# Editing a minibinder against the HP1BP3 H15 domain

The target is the H15 domain of rat heterochromatin protein 1-binding protein 3.

Target sequence: PQVKLEDVLPLAFTRLCEPKEASYSLIRKYVSQYYPKLRVDIRPQLLKNALQRAVERGQLEQITGKGASGTFQLKK

Starting binder: MSRRERLVDALFAFADNHALQLVGRKGLKEAQRIQRKMIAIIAKAARTGDFEEAFRRLERVEGMGEENLRVLREGARDPEWFIEWVKRNILN

All structures and binding effects described here are computed predictions, not measurements.

## The binder's first two helices

Round 1: What do p.Arg3Glu, p.His18Phe and p.Ala40Pro do to the starting binder?

Result: Predicted binding is essentially unchanged. None of these positions holds a steady contact with the target, before or after. The starting binder remains the parent sequence, the best design so far, on which each round builds.

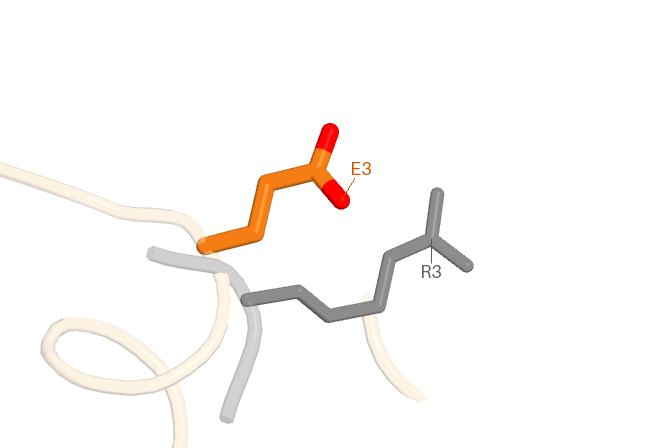
Close-up of p.Arg3Glu, with the old side chain gray and the new one orange; target residues, otherwise blue, are too distant to appear. These views use one predicted model apiece and draw its polar contacts as dashes; the text follows the consensus of the predictions, so the two can differ.

Round 2: How does the binder respond to p.Arg36Met and p.Ile39Gln in helix 2?

Result: It is predicted to bind more weakly. In the parent sequence, Arg36 lies against target Thr14 and forms a salt bridge with target Glu18, while Ile39 rests on target Arg15. Losing the charge and a nonpolar surface could both matter, but the variant cannot be placed reliably enough to tell.

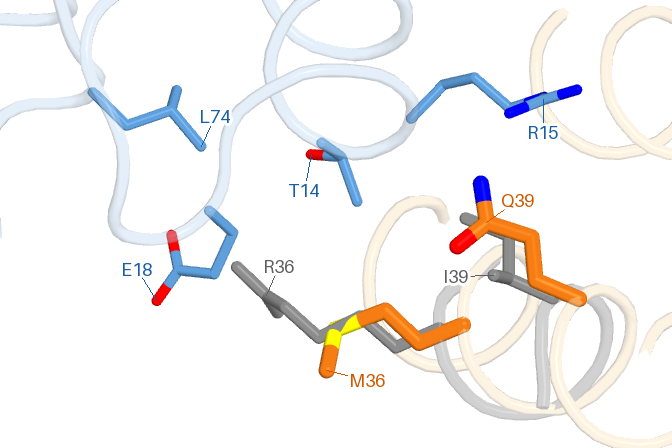
The edits p.Arg36Met and p.Ile39Gln beside target Thr14, Arg15, Glu18 and Leu74.

Round 3: What follows from p.Asp9Arg and p.Phe12Trp in helix 1?

Result: The modelled interaction gets stronger, and both edits enter the parent sequence. Binder Asp9 only grazes target Gln33 and Tyr34, whereas Arg9 settles against Gln33. Binder Trp12 keeps the contact with target Arg15 and adds Tyr34. The larger side chains probably fill the interface better, though neither can be credited alone.

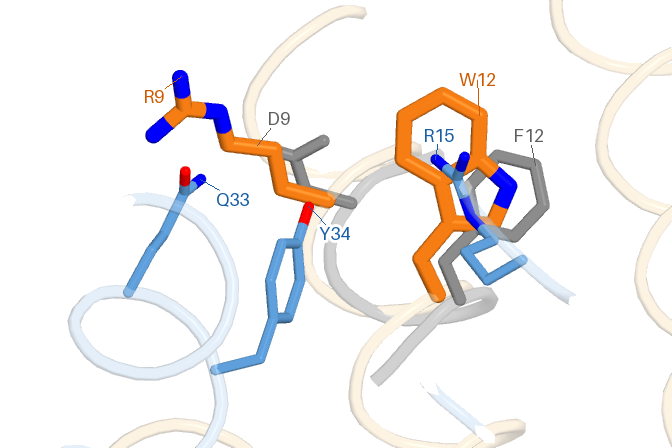
The edits p.Phe12Trp and p.Asp9Arg with target Arg15, Gln33 and Tyr34.

## The binder's C-terminal end and the patch at target Pro10

Round 4: Do p.Lys44Ala, p.Trp81Tyr and p.Leu91Phe alter predicted binding?

Result: It stays about level, so the edits are not kept. Binder positions 44 and 81 have no lasting contact with the target. Binder Phe91 touches target Pro36 as well as Tyr34, but binder Leu20 loses target Val8.

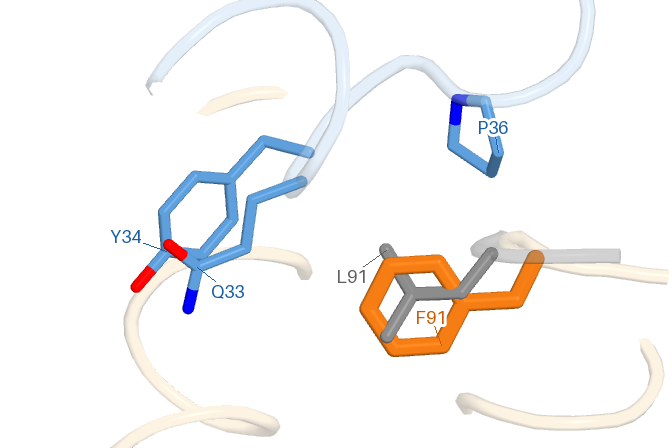
The edit p.Leu91Phe near target Gln33, Tyr34 and Pro36.

Round 5: What happens with p.Trp12Phe, p.Leu28Lys and p.Leu91Phe?

Result: The modelled interaction gets far weaker, and no dependable bound arrangement emerges. Binder Leu28 normally covers target Pro10, a nonpolar ring that offers nothing to lysine's charge. That mismatch is a plausible cause, as is shrinking binder Trp12 where it meets target Arg15 and Tyr34.

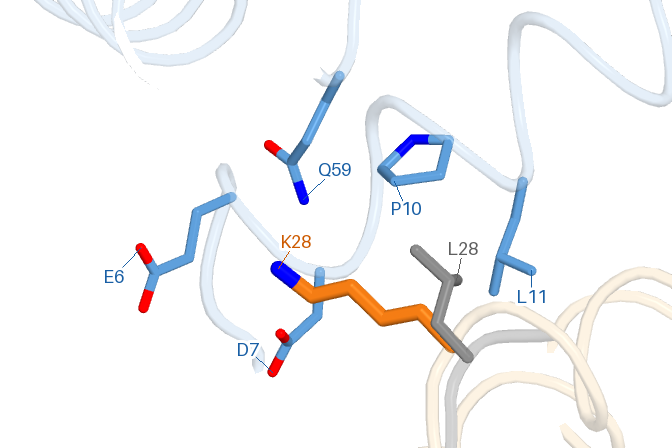
The edit p.Leu28Lys among target Glu6, Asp7, Pro10, Leu11 and Gln59.

## Around target Leu11, Arg15 and Tyr34

Round 6: How do p.Trp12Gln, p.Ala13Met and p.Gln35Tyr fare together?

Result: This variant is predicted to bind slightly more weakly. Binder Gln12 retains target Arg15 but loses Tyr34, which binder Met13 still touches. Binder Tyr35 spreads over target Leu11, Thr14 and Arg15, without glutamine's hydrogen bond to the Leu11 backbone. New polar contacts, including a salt bridge from binder Asp16 to target Arg15, may soften these losses.

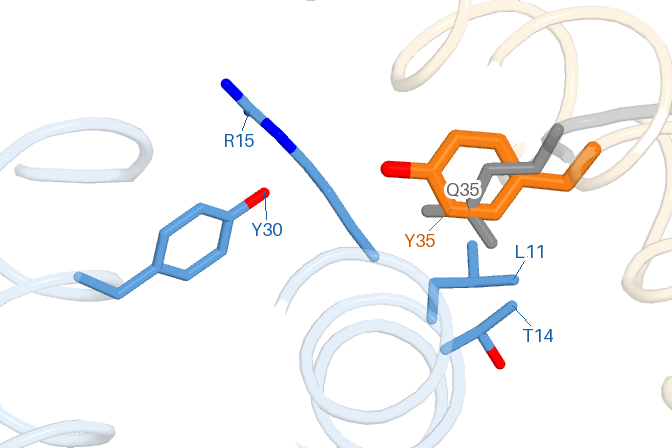
The edit p.Gln35Tyr with target Leu11, Thr14, Arg15 and Tyr30.

Round 7: What is the effect of p.Asp16Ile with p.Gln35Met?

Result: Much weaker binding is predicted. Binder Ile16 sits against target Tyr34 and Tyr35 but cannot replace aspartate's hydrogen bond to target Tyr30. Binder Met35 reaches target Arg15 but gives up the bond to the target's Leu11 backbone, and binder Gln32 loses its own to the Pro10 backbone. Added nonpolar contact seems a poor substitute for these hydrogen bonds.

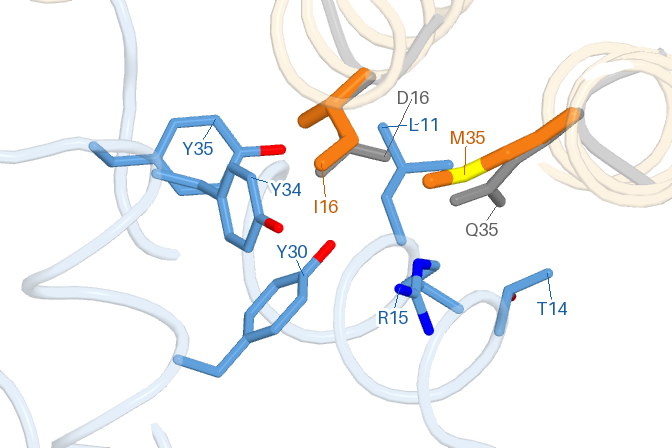
The edits p.Gln35Met and p.Asp16Ile with target Leu11, Thr14, Arg15, Tyr30, Tyr34 and Tyr35.

Round 8: Where do p.Arg9Met, p.Val23Ile and p.Leu91Ile lead?

Result: The modelled interaction weakens. Binder Met9 adds contact with target Tyr34, and binder Ile23 with target Asp7. Binder Ile91, branched closer to its backbone than leucine, trades target Tyr34 for Pro36, while binder Leu20 leaves target Val3. These mixed changes do not single out a cause.

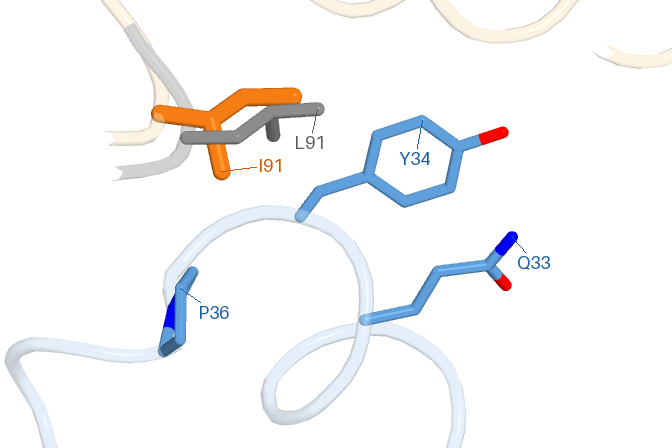
The edit p.Leu91Ile near target Gln33, Tyr34 and Pro36.

Round 9: What comes of pairing p.Trp12Phe with p.Ile39Tyr?

Result: The binder is predicted to bind far more weakly, and its position on the target becomes uncertain. Both replaced residues lean on target Arg15. Since the starting binder accommodates Phe12, crowding by the bulky Tyr39 is a reasonable suspicion, perhaps compounded by losing tryptophan.

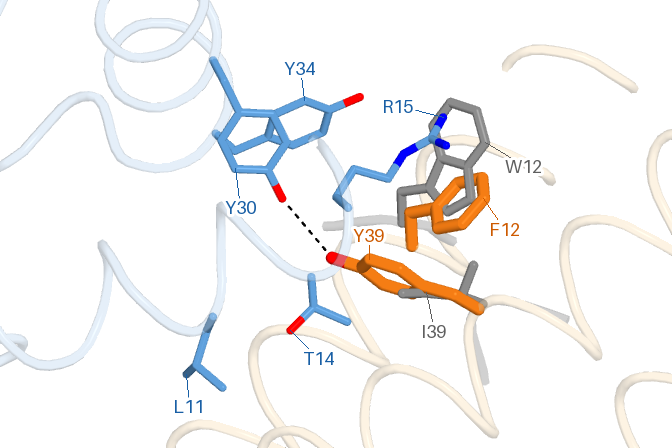
The edits p.Ile39Tyr and p.Trp12Phe with target Leu11, Thr14, Arg15, Tyr30 and Tyr34.

Round 10: How does a variant with p.Val23Leu, p.Gln35Ile and p.Ile39Gln compare?

Result: Its modelled interaction is slightly weaker, leaving the round 3 design as the parent sequence. Binder position 23 shifts from target Leu11 to Asp7, and binder Ile35 keeps only target Thr14, losing both the packing and the hydrogen bond at Leu11. Binder Gln39 bonds to the backbone of target Arg15 and touches Cys17, which may partly compensate.

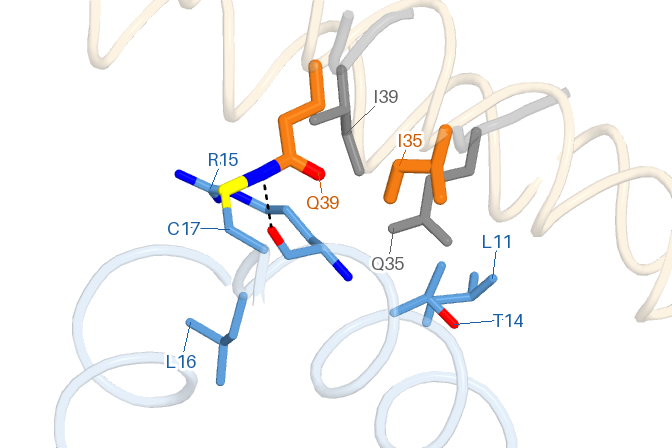
The edits p.Gln35Ile and p.Ile39Gln beside target Leu11, Thr14, Arg15, Leu16 and Cys17.

## The interface rim and its surroundings

Round 11: What do p.Asn17Arg, p.Ala43Arg and p.Leu91Phe do together?

Result: The binder is predicted to bind more tightly, and all three join the parent sequence. Binder Phe91 spans target Tyr34 and Pro36, ring-shaped partners that suit an aromatic side chain. Binder Arg43 only brushes target Arg15, and binder Arg17 has no steady partner in this model. Phe91 brings no net gain in round 4, so the arginines may contribute.

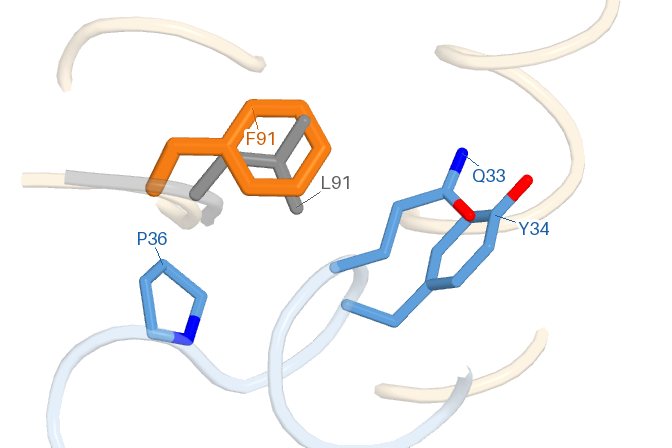
The edit p.Leu91Phe alongside target Gln33, Tyr34 and Pro36.

Round 12: What about p.Lys44Ala and p.Ile90Val?

Result: Predicted binding gets weaker. Binder position 44 still has no steady contact, and either residue at binder position 90 just skims target Lys37. Target Glu18 switches its salt bridge from binder Arg36 to Arg43, which may matter, but the edited sites' own contacts offer no explanation.

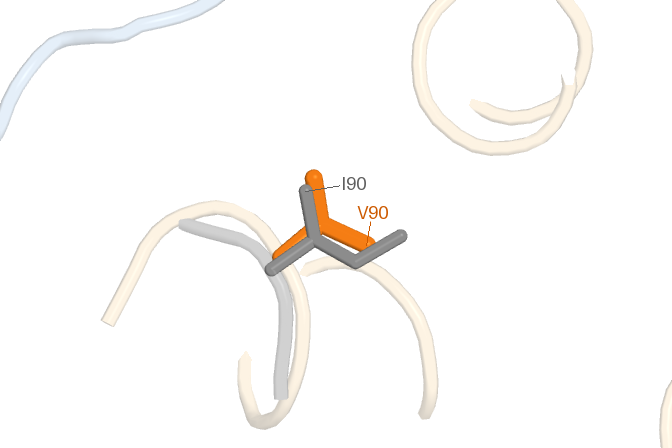
The edit p.Ile90Val, with no target residue near enough to draw.

Round 13: How does the parent sequence respond to p.His18Phe, p.Ala40Pro and p.Trp81Tyr?

Result: The modelled interaction gets stronger, and this variant becomes the parent sequence. None of the three steadily touches the target, so contacts do not explain the gain. An effect on the binder's own shape is possible, as proline can bend a helix. Each edit also appears in a neutral combination, in round 1 or 4, suggesting that context matters.

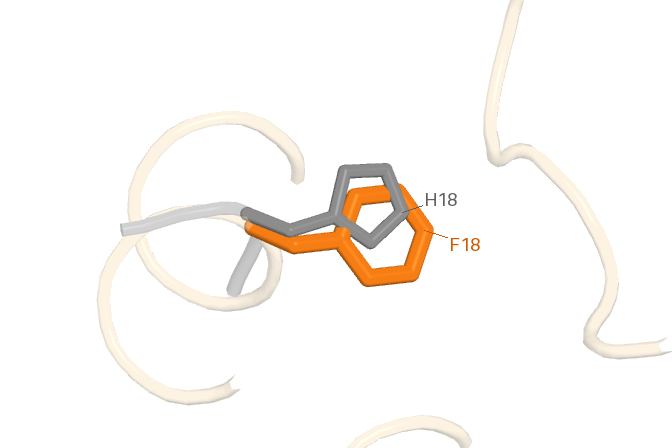
The edit p.His18Phe, with no target residue within drawing range.

## The target surface from Tyr30 to Lys37

Round 14: What happens when helix 1 takes p.Trp12Phe, p.Ala13Val and p.Asp16Ile?

Result: The variant is predicted to bind far more weakly, with no trustworthy model of the complex. In the parent sequence, Asp16 pairs with target Arg15 and hydrogen-bonds to target Tyr30, and isoleucine can do neither. This echoes round 7, although the edits at binder positions 12 and 13 may also disturb packing on target Tyr34.

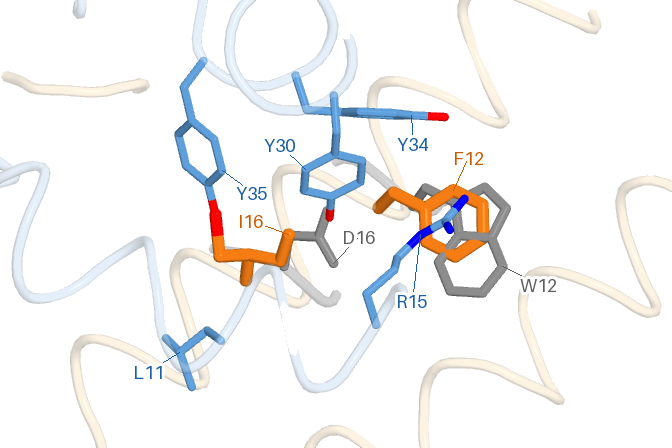
The edits p.Asp16Ile and p.Trp12Phe with target Leu11, Arg15, Tyr30, Tyr34 and Tyr35.

Round 15: What is the effect of p.Ala13Asn with p.Asn92Ser?

Result: The modelled interaction gets much weaker, and the parent sequence stands. Binder Ser92 preserves the hydrogen bond to target Lys37, which uses the binder's backbone. Binder Asn13, unlike alanine, scarcely meets target Tyr34, and binder Arg9 and Trp12 lose that ring too. This points to position 13, though the edits are not tested separately.

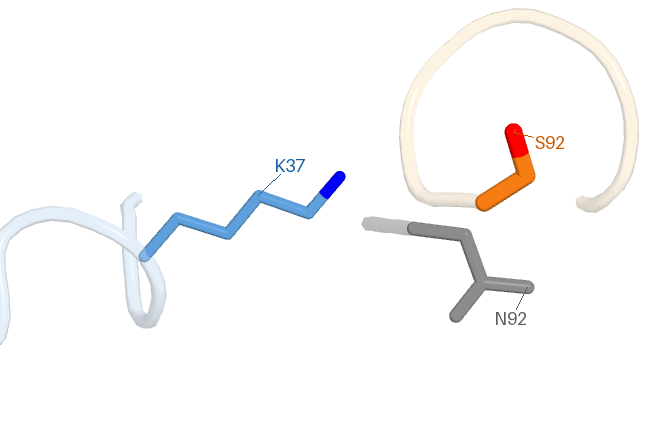
The edit p.Asn92Ser beside target Lys37.

## The whole interface

The best design comes from round 13 and is predicted to bind far more tightly than the starting binder, with a confidently modelled interface. It carries p.Asp9Arg, p.Phe12Trp, p.Asn17Arg, p.His18Phe, p.Ala40Pro, p.Ala43Arg, p.Trp81Tyr and p.Leu91Phe.

Final binder: MSRRERLVRALWAFADRFALQLVGRKGLKEAQRIQRKMIPIIRKAARTGDFEEAFRRLERVEGMGEENLRVLREGARDPEYFIEWVKRNIFN

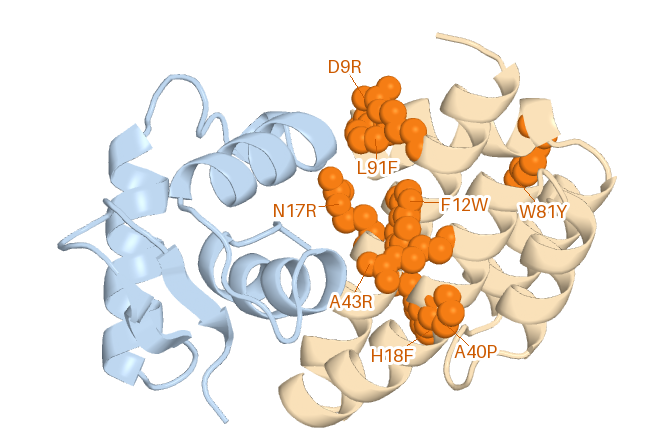
The final complex, with the target pale blue, the binder pale orange and side chains that differ from the start as orange spheres.

Around target Tyr34, the predictions favor close packing by the binder: a long Arg9, a broad Trp12 that also meets target Arg15, a small Ala13, and an aromatic Phe91 reaching target Pro36. In the final model, binder Arg17 also hydrogen-bonds to the target's Tyr34 backbone. Over target Pro10 and Leu11, they favor nonpolar cover from binder Ala19, Leu20, Val23 and Leu28, with binder Ile39 against target Arg15.

They also favor keeping the binder's polar anchors: acidic Asp16 for target Arg15 and Tyr30, the Gln32 and Gln35 amides for target Thr14 and the nearby backbone, and basic Arg36 for target Glu18.

The predictions disfavor trading those anchors for nonpolar side chains, or giving the binder lysine at 28, tyrosine at 39 or asparagine at 13. Because every round combines edits, each of these single-position preferences remains an inference.